Side-chain swaps in a minibinder against an S4 domain protein

A tryptophan set among lysines and arginines marked the binding site on the target, an RNA-binding S4 domain-containing protein from Bacteroidota. All structures and effects on binding described here were computed, and are plausible estimates rather than measurements.

Target sequence: MGAGVRIDKYLWAVRLFKTRSIAAEACKKGRVTIGGMSVKSSRIIKEGEEIDIRIAPITRRFKVLDVAEKRMGAKLTPDFVKDITPPDQLEMLELARLASNANRDRGMGRPTKKDRRDLERLQDGDWDI

Starting binder, 71 residues: SEDLRDALDMLKDARDALRPFGKLGDRREARYAILDFELTLRKYPGVLGDRDVQRAIREFREAAREYRRNQ

Modelled complex:
Amino acid sequence: MGAGVRIDKYLWAVRLFKTRSIAAEACKKGRVTIGGMSVKSSRIIKEGEEIDIRIAPITRRFKVLDVAEKRMGAKLTPDFVKDITPPDQLEMLELARLASNANRDRGMGRPTKKDRRDLERLQDGDWDI
Amino acid sequence: SEDLRDALDMLKDARDALRPFGKLGDRREARYAILDFELTLRKYPGVLGDRDVQRAIREFREAAREYRRNQ
């Protein structure tokens, strides 16, 4: 019954999503499931849980080894999360990657063209609220 | 309110993510932090008038300027 960590923070902290906002949106869209059921971004997770994430064309599966709230460097992530994606899914991913050699715009949670343009303007540090 | 609490928490996370990488020259992580900041403000437009939110915005903008200066 200890304090846990919101799943959107955890997923971002272990680098499964680029931003916490994108992780939260993935939950809202039903791409993140536990036990076959979609979860809200505020779902508290703890060690030992298995999280499924739909990353077209496959579903990846991750085991929580330890919780985390702060975005960590890539070298640390294996201490906190383990990829337990079934091998047949990994084979499907490889086949899909080969089939998409002429199209490189596949990615998890990528912004629309309009969002990308807005993002580029903000990344130049020129924004108003 | 819950939106206010969530927005402040997310803005803090974005600012904290920006600071370590801005000084080390990790442009990708800095750009992710900036994206997260913008997406958070778009998600919670009703909290923009809050004094603590405005302070968090100023702190983030200062960090972003420092990042730009150090590129």

From the binder's first helix, Asp9 and Asp13 formed salt bridges with target Lys9 and Arg20. Its second helix lay along target Lys18 to Ile22, where a loop runs into a helix. Every swap was made in the binder, and each variant was built on and compared with the best design so far.

For Ala17 to Gly, in the first helix, the predicted change in binding was an increase. Alanine had only grazed target Trp12, and glycine made no lasting contact. The binder shifted, however, and its Phe21 settled against target Met72, which may explain the gain. The swap was kept.

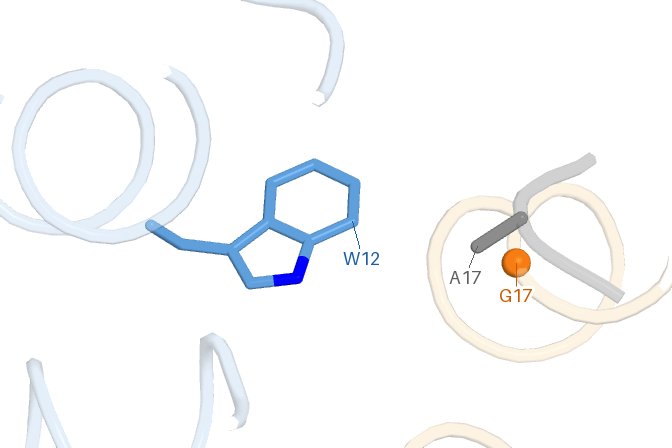
Ala17 to Gly near target Trp12, with the old side chain in gray, the new residue in orange and target residues in blue. In every panel, a dashed line is a polar contact in that particular model; a bond that most other predictions lack is treated as absent in the text.

Asp13 to Gln with Tyr32 to Asp likely made a far looser binder, as modelled. Asp13 had rested against target Trp12 and paired with target Arg20, while Tyr32 had lain against target Lys18. The variant could not be placed reliably, perhaps for want of the salt bridge, the aromatic packing or both.

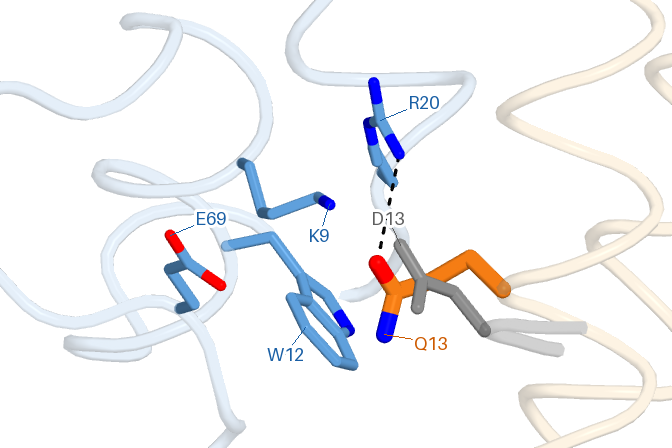
Asp13 to Gln among target Lys9, Trp12, Arg20 and Glu69.

With Asp9 to His, Met10 to His and Asp13 to Ile present, the binder's hold was predicted to loosen greatly. Both aspartates had paired with target Arg20, and Met10 had touched target Arg20 and Ser21. No dependable binding arrangement remained, plausibly because the first helix had lost two acids facing a basic patch.

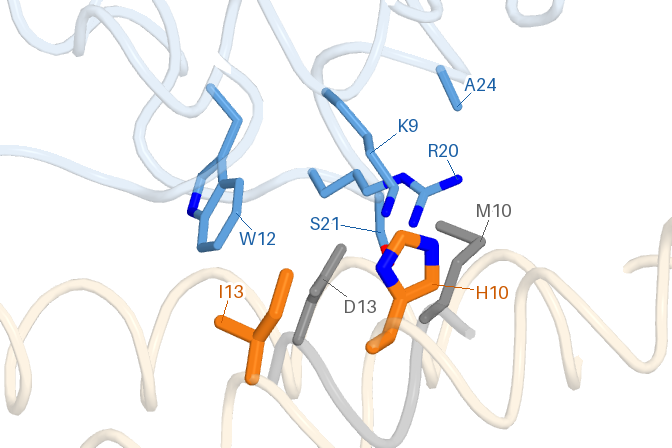
Asp13 to Ile and Met10 to His, overlaid on the earlier pose near target Lys9, Trp12, Arg20 and Ser21.

For Arg61 to Glu, in the third helix, the computed change in binding was a large decrease. Arg61 had made no persistent contact with the target, yet the variant's placement became uncertain. The contacts did not explain this.

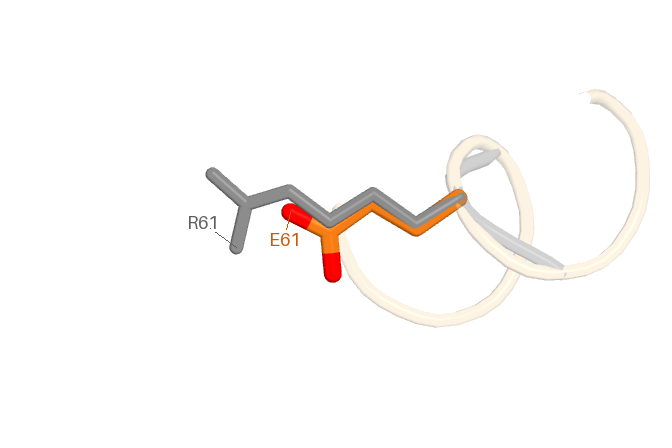
Arg61 to Glu, overlaid on the earlier pose, with no target residue near enough to draw.

Asp6 to Tyr, Met10 to Asn and Thr40 to Ser were expected to make a much looser binder. In the first helix, Asp6 had paired with target Arg6 and Met10 had covered target Arg20 and Ser21; in the second, Thr40 had hydrogen-bonded to that serine. No convincing complex emerged. Serine retains a hydroxyl, so the lost charge or packing seemed the likelier cause, though neither was isolated.

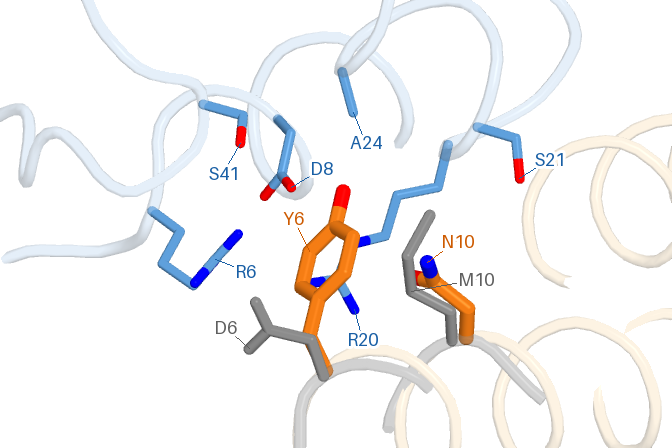
Met10 to Asn and Asp6 to Tyr, overlaid on the earlier pose near target Arg6, Asp8, Arg20 and Ser21.

Given Tyr32 to Glu and Asp36 to Asn, both in the second helix, the modelled hold loosened sharply. Tyr32 had leaned on target Lys18, and Asp36 had hydrogen-bonded to the backbone of target Arg20 and Ser21 and to the serine's side chain. A carboxylate suits the exposed amide groups at the start of a helix, so neutralizing it may have helped leave this variant without a settled position.

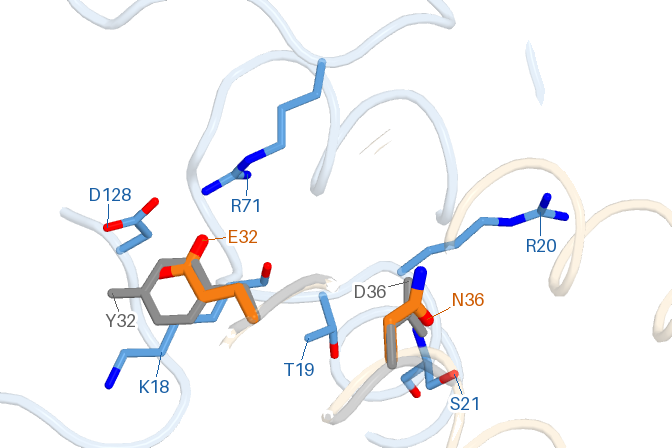
Asp36 to Asn and Tyr32 to Glu, overlaid on the earlier pose near target Lys18, Thr19, Arg20 and Ser21.

For Asp16 to Glu with Pro20 to Phe, both in the first helix, predicted binding increased. Glu16 brushed target Lys70, whereas Asp16 had by then no stable partner; neither residue at binder position 20 engaged the target. Some contacts disappeared, including that of binder Phe21 with target Met72. The interface offered little explanation, but both new residues favor helices more than those they replaced. Both were kept.

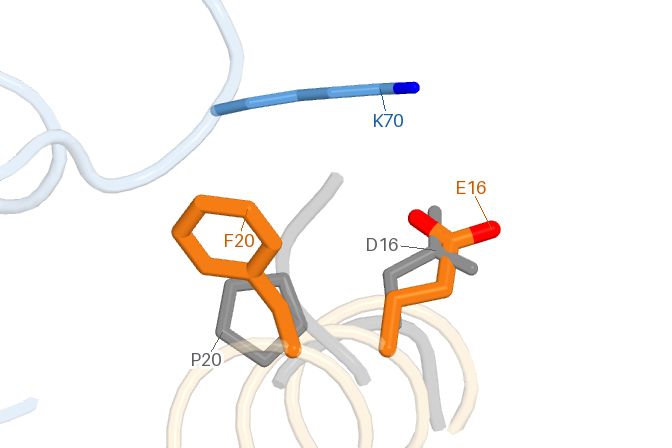
Asp16 to Glu and Pro20 to Phe, shown with target Lys70.

Asp36 to Ser with Leu39 to Met gave what was predicted to be a far looser binder. Asp36 had capped the target helix, and Leu39, one turn along, had nestled against target Ser21 and Ile22. The variant found no reliable fit. A short, neutral serine probably could not reproduce the cap, although methionine may also have fitted poorly.

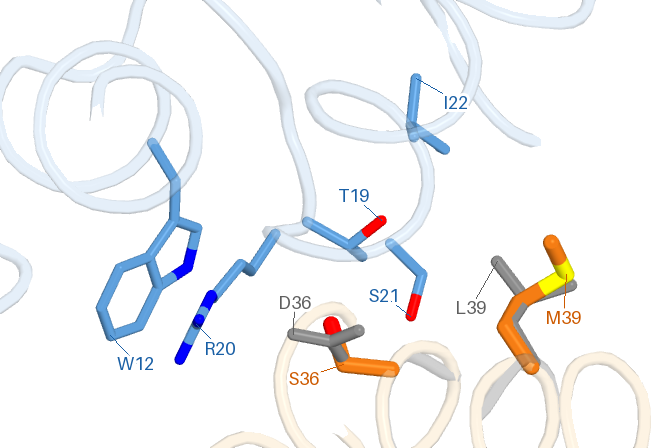
Asp36 to Ser and Leu39 to Met, overlaid on the earlier pose near target Thr19, Arg20, Ser21 and Ile22.

With Ala64 to Leu in the third helix, the binder's hold was expected to stay about the same. Neither residue touched the target consistently, so the added bulk apparently had nothing to grip. The swap was not kept.

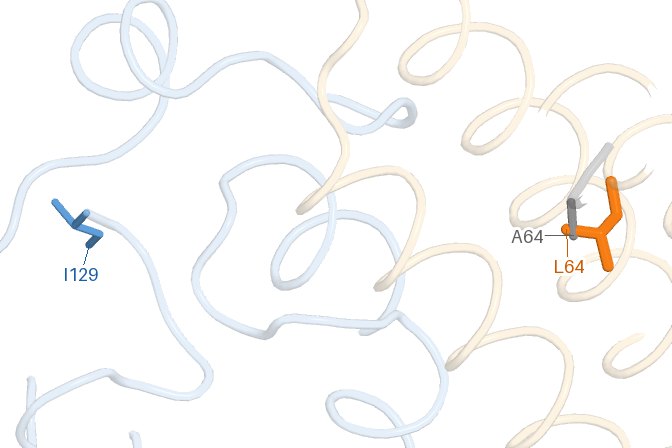
Ala64 to Leu, shown with target Ile129.

For Thr40 to His, in the second helix, the predicted change in binding was a large decrease. Threonine had hydrogen-bonded to target Ser21, which histidine merely skimmed. Binder Met10 regained contact with that serine without making up the loss. This single swap suggested that a small hydroxyl side chain suited the spot better than a ring.

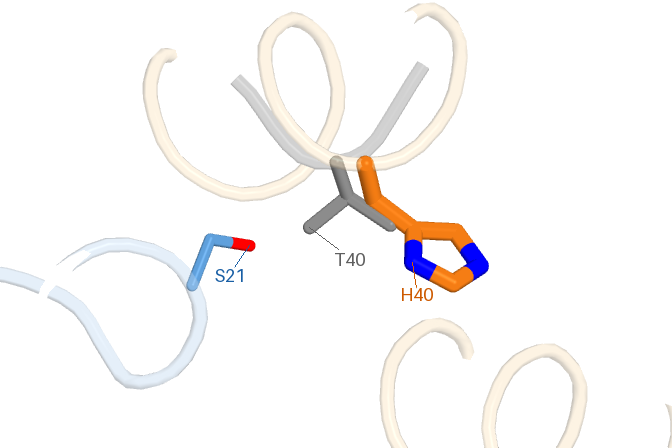
Thr40 to His beside target Ser21.

Arg31 to Phe in the second helix and Arg68 to Asp in the third likely made a looser binder, according to the prediction. Neither position held a lasting target contact before or after, so the interface did not account for the decline.

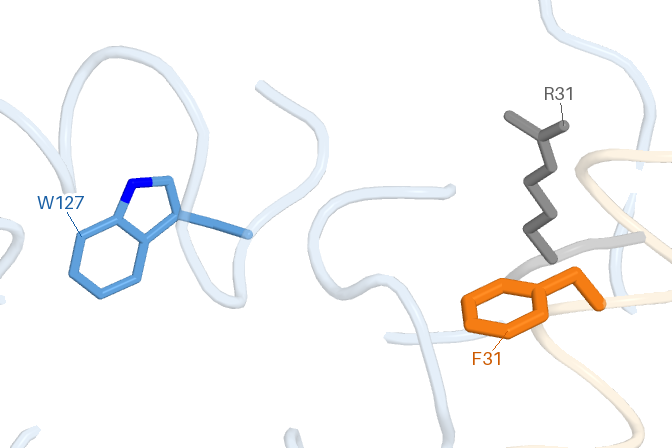
Arg31 to Phe, shown with target Trp127.

Once Phe21 to Leu, Arg28 to Tyr and Arg31 to Tyr were present, the computed hold loosened greatly. Phe21, in the first helix, had rested on target Arg71. In the second, Arg28 had sat near the like-charged target Arg15, and Arg31 had no partner. The variant's position was unresolved; any relief of repulsion may have been outweighed by losing the ring against the arginine, or by effects within the binder.

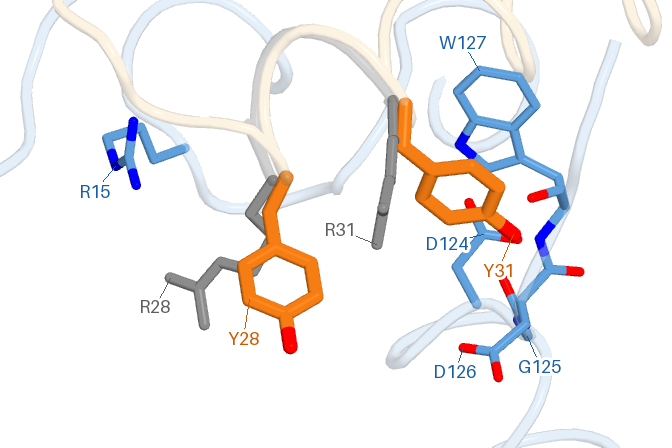
Arg31 to Tyr and Arg28 to Tyr, overlaid on the earlier pose near target Arg15, Asp124, Asp126 and Trp127.

For Asp9 to Glu with Leu39 to Pro, modelled binding decreased steeply. Asp9 had bridged target Lys9 and Arg20, and Leu39 had contacted target Ser21 and Ile22; afterward no trustworthy arrangement was found. Glutamate preserves the charge, so suspicion fell mainly on proline, which could disrupt the second helix.

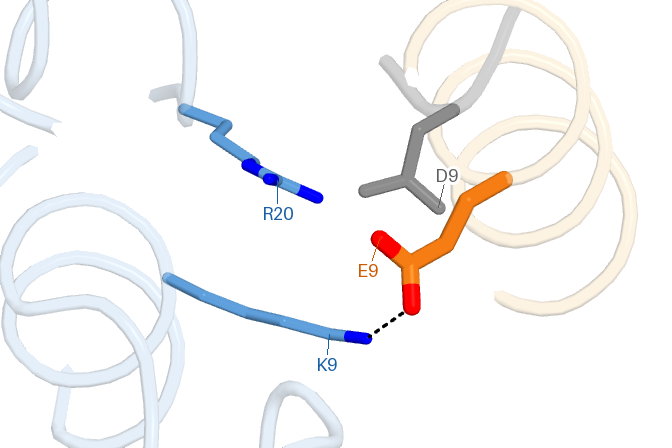
Asp9 to Glu beside target Lys9 and Arg20.

Gly17 to Ala, Ala30 to Val and Arg61 to Glu, one in each helix, were predicted to make a tighter binder. The restored Ala17 lightly touched target Trp12, while positions 30 and 61 stayed off the interface. Elsewhere, binder Asp13 gained a salt bridge to target Lys9, and binder Met10 and Phe21 met target Ser21 and Met72, respectively, suggesting better seating. Since glycine had earlier helped and Glu61 alone had hurt, these effects seemed to depend on the surrounding sequence. All three swaps were kept.

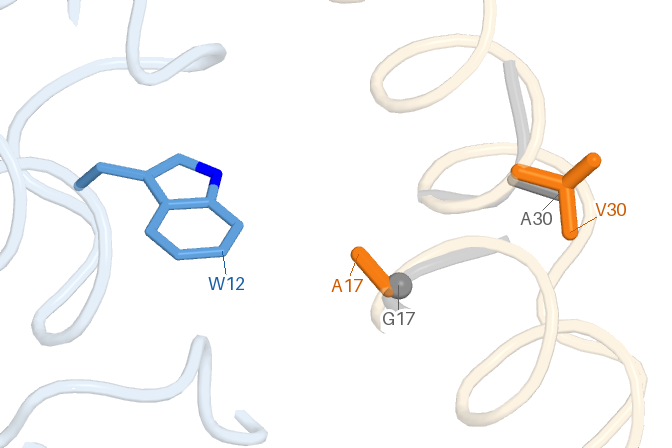
Gly17 to Ala and Ala30 to Val, shown with target Trp12.

With Asp13 to Trp and Tyr32 to Trp in place, the hold was expected to loosen drastically. Asp13 had paired with target Lys9 and Arg20 beside target Trp12, and Tyr32 had lain along target Lys18. The variant could not be positioned with confidence, plausibly because a bulky neutral ring had replaced an acid serving two positive charges.

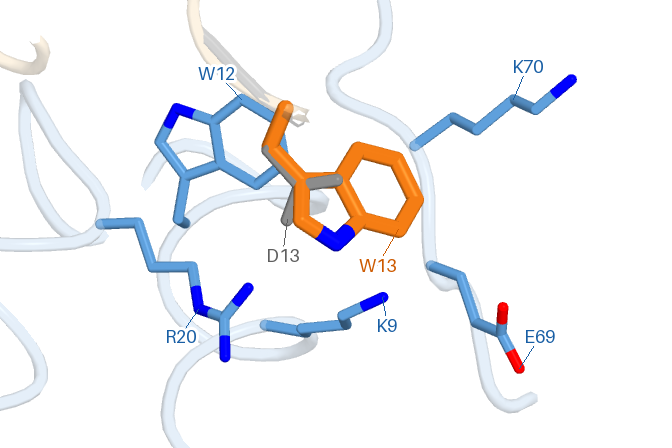
Asp13 to Trp, overlaid on the earlier pose near target Lys9, Trp12 and Arg20.

For Glu29 to Lys, Asp36 to Ala and Leu39 to Tyr, all in the second helix, the computed change in binding was a large decrease. Glu29 had formed salt bridges with target Arg15 and Arg71, which would tend to repel lysine. Alanine could not cap the target helix, and tyrosine might crowd target Ser21 and Ile22. Any of these could explain why no credible complex emerged.

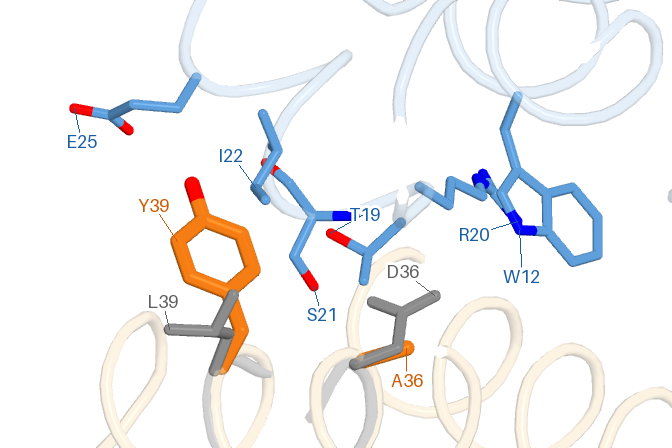
Asp36 to Ala and Leu39 to Tyr, overlaid on the earlier pose near target Thr19, Arg20, Ser21 and Ile22.

Asp9 to Asn, Glu29 to Asp and Tyr32 to Trp made, as modelled, a looser binder than the best design so far. Asp29 retained the salt bridges to target Arg15 and Arg71, and Trp32 still lay against target Lys18. Asn9, however, traded salt bridges with target Lys9 and Arg20 for a hydrogen bond to the arginine, and binder Lys43 parted from target Glu25. Weaker charge pairing was a plausible cause.

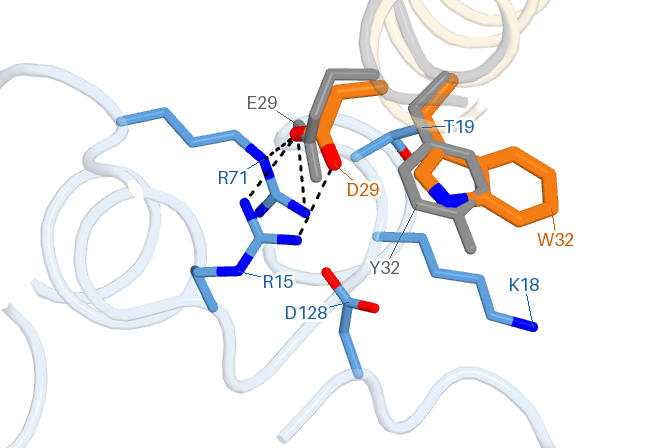
Glu29 to Asp and Tyr32 to Trp near target Arg15, Lys18, Arg71 and Asp128.

Given Tyr32 to Lys and Lys43 to Gln, both in the second helix, the predicted hold loosened severely. The first swap put a positive charge where a ring had met target Lys18. The second removed a charge that paired with target Glu25, though it also lay near target Lys28. Either might have contributed to the variant's uncertain placement.

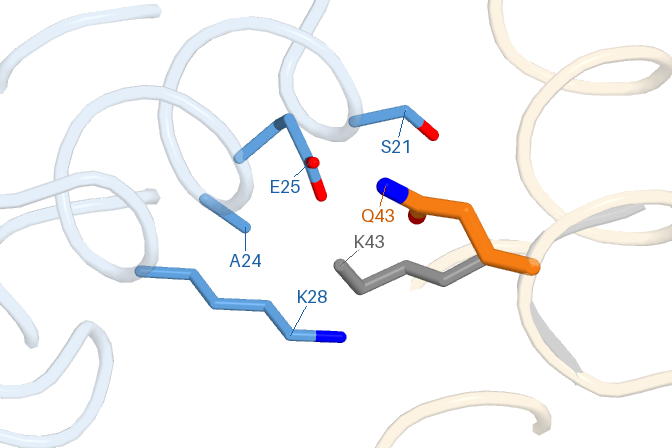
Lys43 to Gln, overlaid on the earlier pose near target Ser21, Ala24, Glu25 and Lys28.

For Asp36 to Leu, the predicted change in binding was a large decrease. Aspartate had fitted against target Thr19 and hydrogen-bonded to target Arg20 and Ser21. Leucine is similar in shape but its side chain cannot accept hydrogen bonds, and no reliable binding mode survived. Made alone, this swap supported the inference that the polar cap mattered.

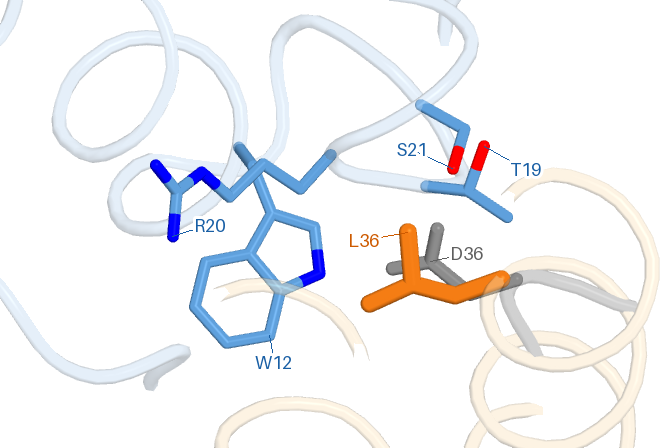
Asp36 to Leu, overlaid on the earlier pose near target Trp12, Thr19, Arg20 and Ser21.

The best design overall came from the variant combining Gly17 to Ala, Ala30 to Val and Arg61 to Glu. It was predicted to bind far better than the starting binder, with a confidently modelled interface. Its net swaps were Asp16 to Glu, Pro20 to Phe, Ala30 to Val and Arg61 to Glu. None made a firm target contact, so any benefit was presumably indirect.

Final sequence: SEDLRDALDMLKDAREALRFFGKLGDRREVRYAILDFELTLRKYPGVLGDRDVQRAIREFEEAAREYRRNQ

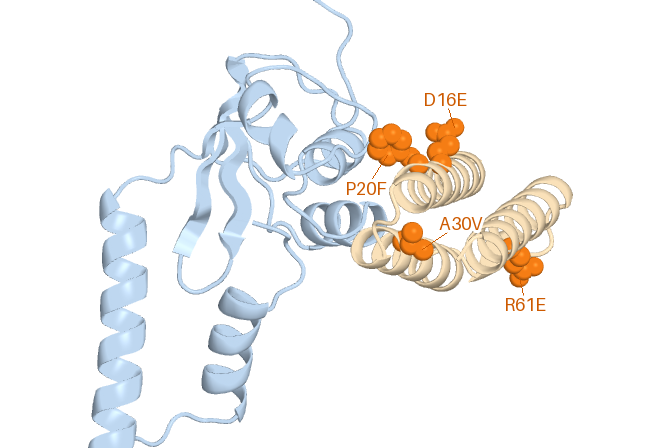
The final complex, with the target in pale blue, the binder in pale orange and side chains that differ from the start as orange spheres.

The predictions favored a binder with aspartate at position 36, capping the target helix at Arg20 and Ser21, and a small hydrogen-bonding threonine at position 40. Single swaps supported both. Evidence from combined swaps favored acids at binder positions 9 and 13 for target Lys9 and Arg20, at 29 for target Arg15 and Arg71, and at 6 for target Arg6, with binder Lys43 opposite target Glu25. Packing came from nonpolar binder Met10, Leu35 and Leu39 along target Thr19 to Ile22, and from aromatic rings at binder position 32, against target Lys18, and position 21, against target Arg71 and Met72. The predictions disfavored variants that neutralized or reversed the interface acids, put a charge at position 32, added bulk at 13 or 40, or placed proline within the second helix.